The starting design was a 63-residue helical minibinder, modelled with its first helix lying across a bacterial ribonuclease H.

Target: MEIVEIFTDGSCKGNPGPGGWAVTILNKGEDKPFAIIHGNTLHTTNNRMEMMAVIEALKYIEKNNLRNKKIILHSDSNLVVQTINLGWKRKKNLDLWCQFDSLNSDLSIEYVWVRGHANNRWNEFTDKIALDEAMRAQKESMKKGQVAQNPEPADQQQLF

Starting design: NDEEKEEKLEDIEMDLIEILDNASEFAKDVERGLASKEAIREHIKEAIEELEELLKKYKKVVQ

Backbone model:
């Protein structure tokens, strides 16, 4: 069976602060990812960026019809992975957990914790992209703070 | 009761894991030379405050 490996990571400059997230997707055994997805948010937290990366990975799986593959998703967020695998009660970031649960209900994904700094090539690759996005958000936040007294609303998903 | 006590202990476990995840993320900034002395001291202060709150929760559950 063809196996798809996904590596997710989030980064935040301060907590709260500017943040970034990244997703790297590859076929197991190949030396090159076939998708790299990333983004940023001007005001967020570490845990929200880790969750956003997972959510965006699930959106990619659905959009690109990858659900028929065996999928292993790696995250270095112990809180996120254990909350999913052990069924812990959602207490914070309920908006993101709602999105995750909706997307995950139609998927069969193995969620695996990757210890940070454990010399995993793709985890380190993904981490650097998330950090770069966090630094971009940091620059953007500083520019808006210098120009506007009331910063524009962050690029958050609109929830009501 | 025992189910309520177990749920509260799980809550404490989740809180502790979150503190550790945040510390790991901050450690990345330190490793990369992106954290000032002041930022390190602020992180330590915030972590201590979170741990003090966690200890209060734990004491309520186990006396």
């Amino acid at each position: 069976m063809e196996i798809v490996e996904i590596f997710t990571d989030g980064s935040c400059k301060g907590n709260p602060g500017p943040g970034g997230w990244a997703v790297t997707i590859l076929n197991k055994g190949e030396d090159k990812p076939f998708a790299i997805i990333h983004g940023n948010t001007l005001h967020t937290t570490n845990n929200r960026m880790e969750m956003m990366a997972v959510i965006e990975a699930l959106k990619y799986i659905e959009k690109n019809n990858l659900r028929n593959k065996k999928i292993i998703l790696h995250s270095d967020s112990n809180l996120v992975v254990q909350t999913i695998n052990l069924g812990w009660k959602r207490k914070k970031n309920l908006d993101l957990w709602c999105q995750f649960d909706s997307l995950n209900s139609d998927l069969s994904i193995e969620y695996v914790w990757v210890r940070g700094h454990a010399n995993n090539r793709w985890n380190e690759f993904t981490d650097k992209i998330a950090l770069d996005e966090a630094m971009r958000a940091q620059k953007e936040s500083m520019k808006k703070g210098q120009v506007a007294q009331n910063p524009e609303p962050a690029d958050q998903q609109q929830l009501f | 009761n025992d189910e309520e006590k177990e749920e509260k202990l799980e809550d404490i476990e989740m809180d502790l894991i979150e503190i550790l995840d945040n510390a790991s993320e901050f450690a990345k900034d330190v490793e990369r030379g992106l954290a000032s002395k002041e930022a390190i001291r602020e992180h330590i202060k915030e972590a201590i405050e979170e741990l003090e709150e966690l200890l209060k929760k734990y004491k309520k559950v186990v006396q």

Binder Met14 and Ile17 rested against target Trp88, while binder Asp21 hydrogen-bonded to target Ser77 and the backbone just beyond it. Farther along, the helix crossed the target's acidic cluster of Asp9, Glu50, Asp76 and Asp127. All structures and binding outcomes here were predictions, with no affinity measurements behind them.

## Round 1: E7D/M14W/D29A

Binder Glu7 and Asp29 formed salt bridges with target Lys89 and Lys13, respectively, and Met14 touched target Trp88 and Lys91. The variant ranked far lower. No reliable pose emerged, so crowding by tryptophan and lost charge pairs were only possible explanations.

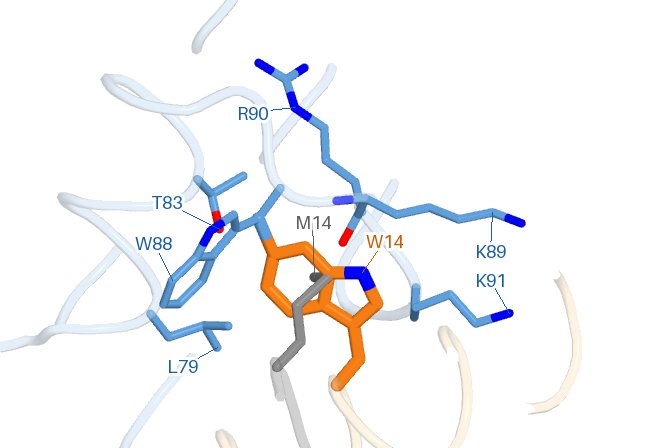
M14W is shown near target Trp88 and Lys91, with the old side chain gray, the new one orange and target residues blue. Each close-up shows one of several predicted models, with close polar atoms joined by dashes; only those that persist from model to model count as bonds in the text.

## Round 2: E13M/E18Y/K28E

Binder Glu13 grazed target Trp88, Glu18 met target Leu79 and Lys92, and Lys28 paired with the acidic cluster. These replacements were predicted to weaken binding greatly. Placement became uncertain, though glutamate facing that cluster would plausibly be repelled.

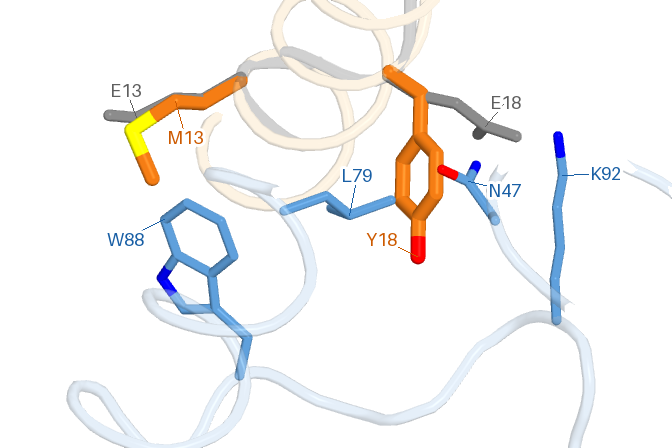
E18Y/E13M is overlaid on the earlier pose near target Leu79, Trp88 and Lys92.

## Round 3: E10A/D11P/E25D

Binder Glu10 touched target Trp88, Asp11 brushed target Lys91, and Glu25 lay near target Asp9 and Glu50. The combination was computed to be very unfavorable. It gave no dependable pose; proline may have disrupted the first helix.

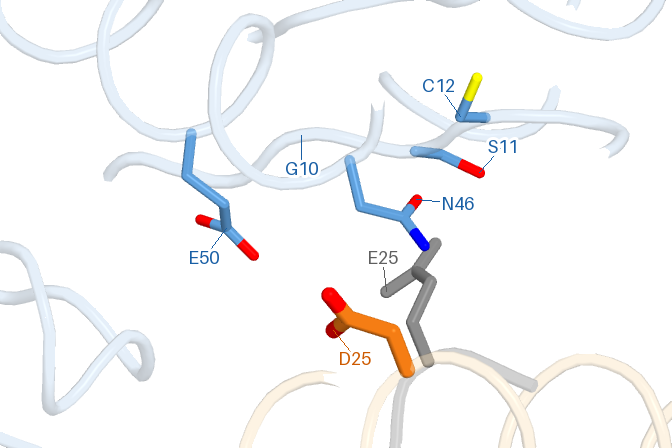
E25D is shown near target Asn46 and Glu50.

## Round 4: M14K/L34Y

Binder Met14 lay against target Trp88 and Lys91, while Leu34, in the binder's loop, skimmed target Lys13 and Leu131. The pair ranked far lower. The binder could not be placed confidently, perhaps because the new lysine would face target lysines.

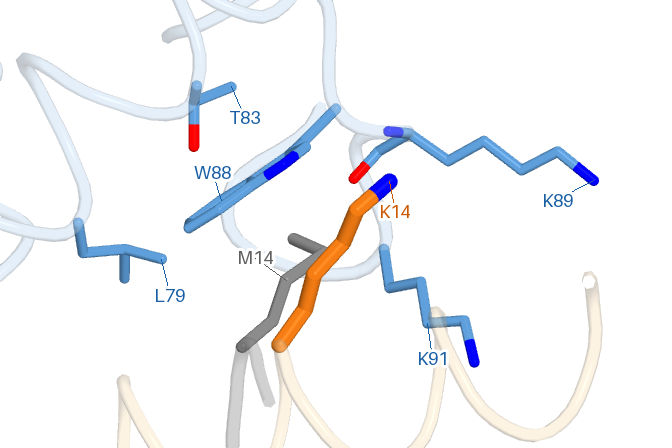
M14K is shown near target Trp88, Lys89 and Lys91.

## Round 5: E13V/E18A/D29N

Binder Glu13 lightly touched target Trp88, and Glu18 and Asp29 paired with target Lys92 and Lys13. Replacing them was predicted to be harmful. The pose was unresolved, leaving lost salt bridges a tentative cause.

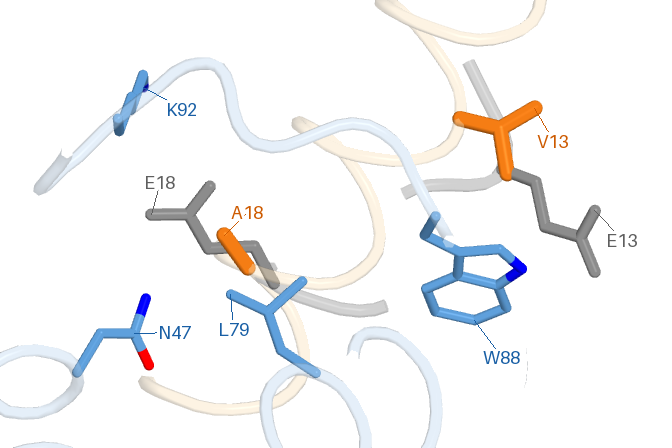
E18A/E13V is shown near target Leu79, Trp88 and Lys92.

## Round 6: M14Q/E25K

Binder Met14 contacted target Trp88 and Lys91, and Glu25 sat close to the like-charged target Asp9 and Glu50. This variant ranked higher and became the incumbent, the design carried forward. Gln14 kept methionine's partners, while Lys25 formed salt bridges with target Asp9, Glu50 and Asp76 and hydrogen-bonded to the target's Gly10 backbone. Turning repulsion into attraction probably helped, although neither replacement was tested alone.

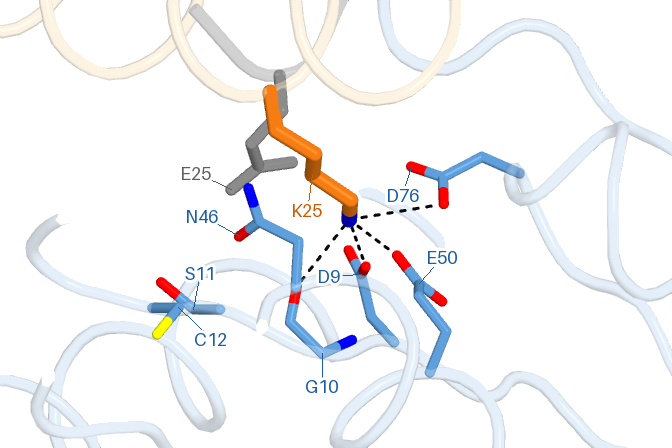
E25K is shown near target Asp9, Gly10, Glu50 and Asp76.

## Round 7: Q14M/G33L

Binder Gln14 touched target Trp88 and Lys91; loop residue Gly33 had no consistent partner. The change was computed to be unfavorable. Met14 met target Leu79 and Trp88, Leu33 stayed unengaged, and binder Arg32 and Leu34 lost their packing against target Leu131. Removing glycine may have strained the loop.

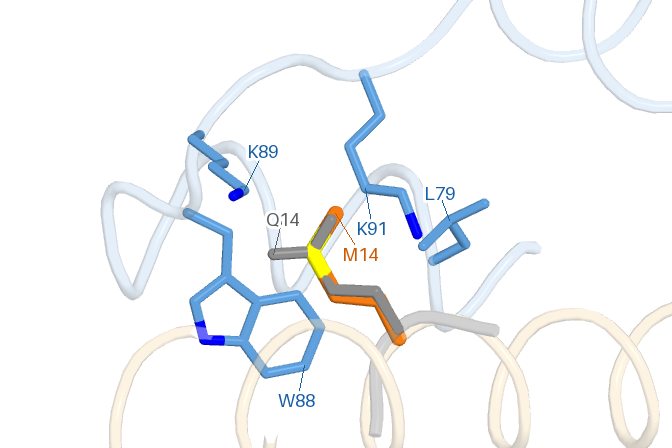
Q14M is shown near target Leu79, Trp88 and Lys91.

## Round 8: E10Q/E13R/E46K

Binder Glu10 leaned on target Trp88, Glu13 grazed it, and Glu46 on the second helix had no stable contact. These replacements were predicted to strengthen binding and were kept. Arg13 took over the tryptophan contact as Gln10 withdrew, and binder Lys46 hydrogen-bonded to the target's Asn15 backbone. Arginine suits aromatic faces, and these gains perhaps outweighed losses such as the bridge from binder Lys28 to target Asp127.

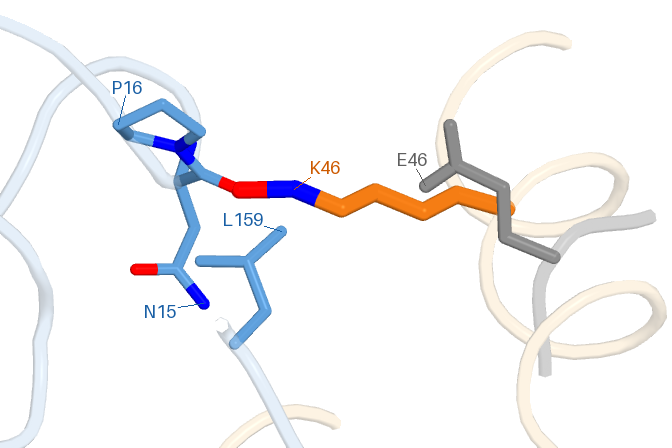
E46K is shown near target Asn15 and Pro16.

## Round 9: D2E/E18L/A27G

Of these binder residues, only Glu18 steadily engaged the target, at Leu79 and Lys92. The set was predicted to be harmless but offered no gain, so the incumbent stayed. Leu18 nestled against target Asn47 and Leu79, possibly offsetting the missing salt bridge.

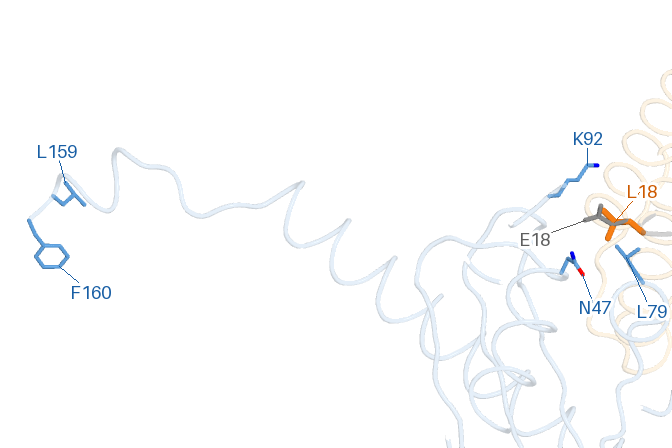
E18L is shown near target Asn47, Leu79 and Lys92.

## Round 10: D15N/I19L/K28Y

Binder Asp15 and Lys28 paired with target Lys91 and Asp76, and Asp15 and Ile19 touched target Phe160. The variant ranked about level and was not kept. Binder Asn15 hydrogen-bonded to target Lys92, Leu19 disengaged, and Tyr28 lay against target His117. The new contacts apparently balanced the old.

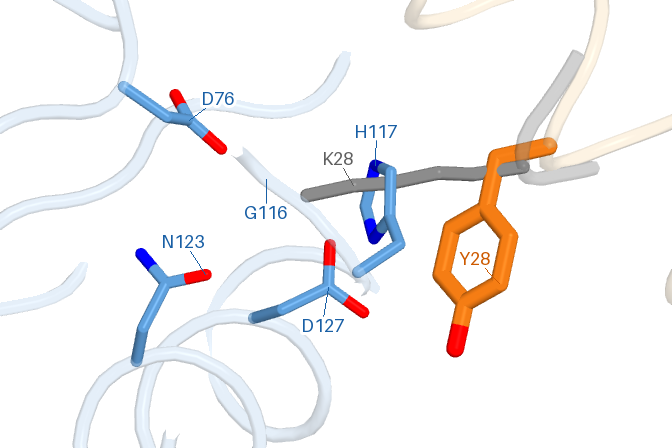
K28Y is shown near target Asp76, His117 and Asp127.

## Round 11: D11Q/I19H/N22S

Binder Asp11 made a backbone hydrogen bond to target Lys91, Ile19 touched target Phe160, and Asn22 hydrogen-bonded to target Asn46. Binding was predicted to weaken sharply. Gln11 kept its partner but lost the hydrogen bond, His19 found no steady contact, and Ser22 preserved its bond. These modest changes did not fully explain the drop.

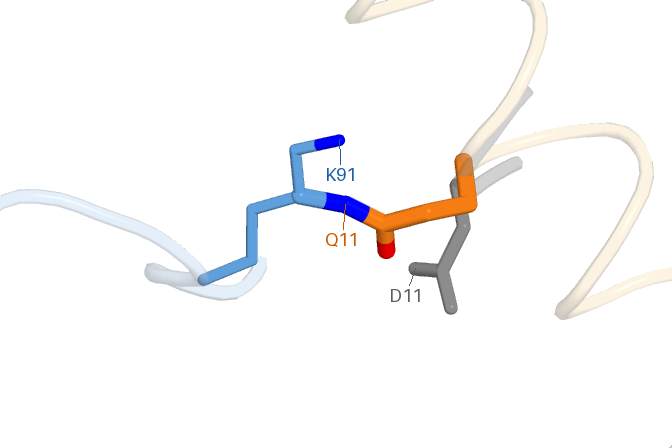
D11Q is shown beside target Lys91.

## Round 12: Q14I/I17T/N22Y

Binder Gln14 touched target Trp88 and Lys91, Ile17 covered target Asn78, Leu79 and Trp88, and Asn22 bonded to target Asn46. Computed to be favorable, this variant became the incumbent. Ile14 added target Lys89, and Thr17 kept the same partners. Tyr22 lay against target Gly14, Asn15 and Asn46, hydrogen-bonding to that glycine's backbone. Broader packing and the hydroxyl's reach probably contributed, as might a new bridge from binder Lys25 to target Asp127.

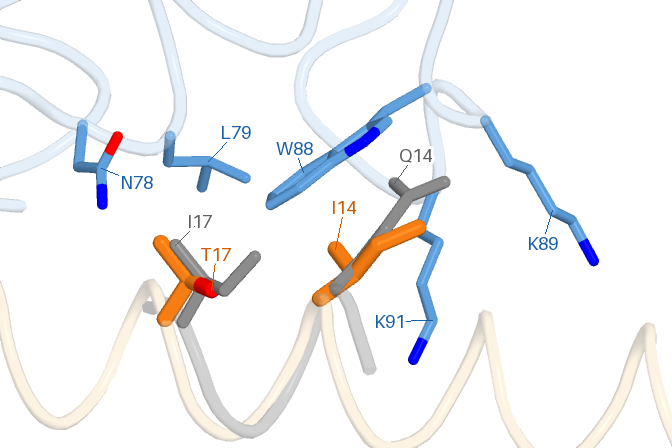
Q14I/I17T is shown near target Asn78, Leu79, Trp88 and Lys89.

## Round 13: K25F/R32E

Binder Lys25 bridged the acidic cluster, and Arg32 paired with target Asp127. The result ranked lower. Phe25 still contacted the cluster, Glu32 only grazed target Lys128, and the pose shifted, with binder Tyr22 losing its hydrogen bond. Aromatic packing seemed a poor substitute for complementary charge.

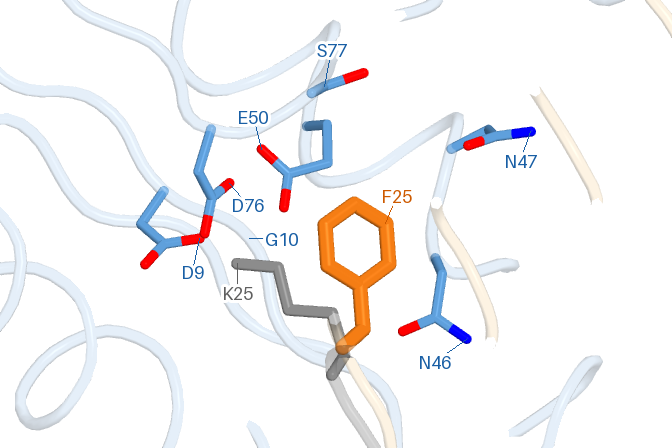
K25F is shown near target Asp9, Glu50 and Asp76.

## Round 14: R13E/I14Q/Y22N

Binder Arg13 and Ile14 rested on target Trp88, and Tyr22 bonded to target Gly14. Restoring earlier residues was predicted to be harmful. Glu13 and Gln14 still touched the tryptophan, and Gln14 bonded to the target's Lys89 backbone, but Asn22 made only glancing contacts. Its shorter reach may have mattered, along with salt bridges lost elsewhere.

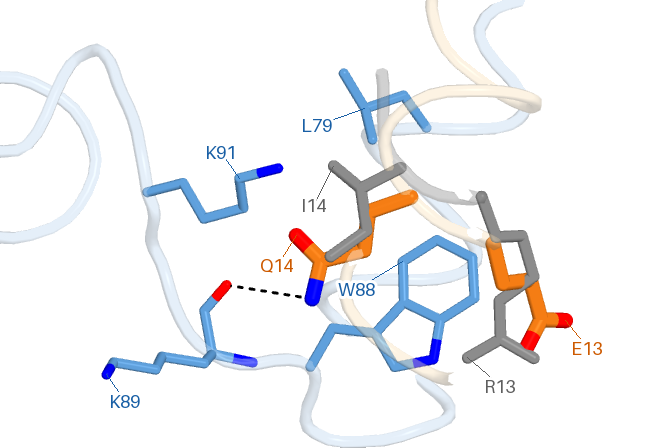
I14Q/R13E is shown near target Trp88, Lys89 and Lys91.

## Round 15: E18M/Y22F/K46L

Binder Glu18 paired with target Lys92, while Tyr22 and Lys46 bonded to the target backbone at Gly14 and Asn15. This variant ranked far lower. Met18 and Phe22 retained some packing and Leu46 brushed the target's tail, but those polar links disappeared. Side chains unable to donate hydrogen bonds probably suited that backbone poorly.

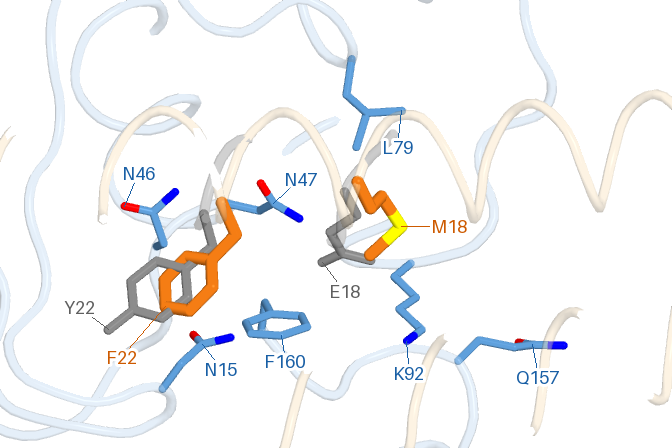
Y22F/E18M is shown near target Asn15, Asn46, Leu79 and Lys92.

## Round 16: E18H/K28M/E31Y

Binder Glu18 paired with target Lys92, Lys28 engaged target Gly116 and Asp127, and Glu31 bonded to target His117. The replacements were computed to be strongly unfavorable. In a shifted pose, His18 touched target Asn47 and Leu79, Met28 touched target His117, and Tyr31 lacked a steady partner. Losing several polar anchors together likely let the helix move.

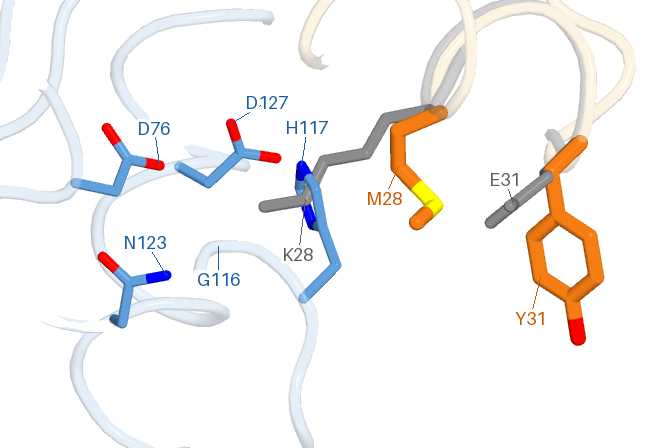
K28M/E31Y is shown near target Gly116, His117 and Asp127.

## Round 17: I14Y/Y22Q

Binder Ile14 fitted against target Trp88, Lys89 and Lys91, and Tyr22 reached target Gly14. The pair was predicted to weaken binding. Tyr14 instead met target Leu79, Lys91 and Lys92, while Gln22 scarcely reached target Asn15. A poorer fit at either site could have been responsible.

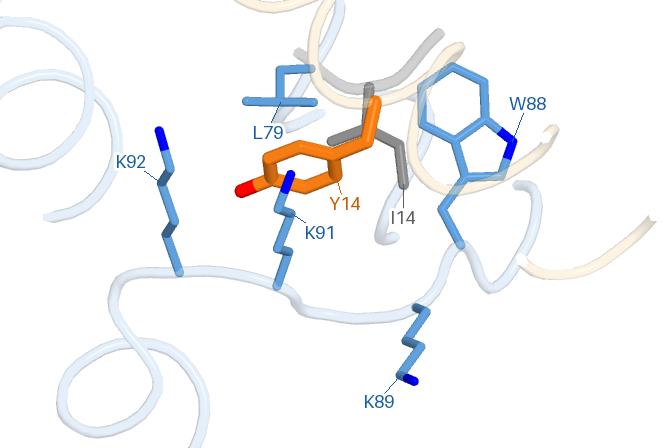
I14Y is shown near target Leu79, Trp88 and Lys92.

## Round 18: I14L/K28R

Binder Ile14 contacted target Trp88, Lys89 and Lys91; Lys28 bonded to the target's Gly116 backbone and paired with its Asp127. The variant ranked lower. Leu14 kept the same partners, whereas Arg28 paired with target Asp76 and touched target Gly116 and His117 without the backbone bond. Side-chain geometry apparently mattered even with charge and hydrophobicity conserved.

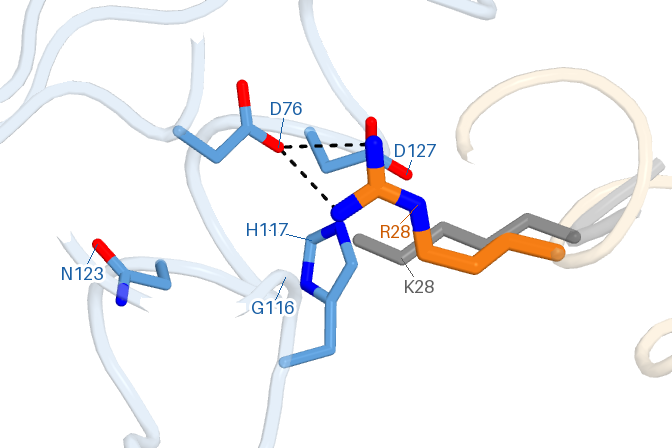
K28R is shown near target Asp76, Gly116, His117 and Asp127.

## What the predictions favored

The best design came from round 12. It carried E10Q/E13R/M14I/I17T/N22Y/E25K/E46K, ranked far higher than the start, and had a confidently predicted interface.

Final design: NDEEKEEKLQDIRIDLTEILDYASKFAKDVERGLASKEAIREHIKKAIEELEELLKKYKKVVQ

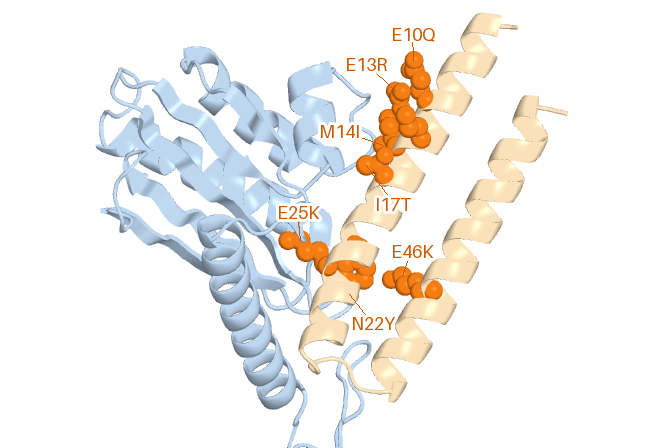
The final complex is shown with the target pale blue, the binder pale orange and side chains differing from the start as orange spheres.

Because replacements came in groups, individual preferences remained inferences. The predictions favored positive binder residues facing the acidic cluster: Lys25 at its center, supported by Lys28 and Arg32. Around target Trp88, they favored binder Arg13, a compact, branched Ile14, and Thr17. Binder Tyr22 and Lys46 supplied long hydrogen-bond donors to the target's Gly14 and Asn15 backbone.

Binder Asp21, never varied, and Glu31 provided further hydrogen bonds, while Asp11, Asp15, Glu18 and Asp29 matched target lysines. Leucine at binder position 18 and tyrosine at 28 were tolerated in combination with other replacements. The predictions argued against acids facing the acidic cluster, proline within the first helix, lysine or large aromatics at binder position 14, and stripping several polar anchors at once.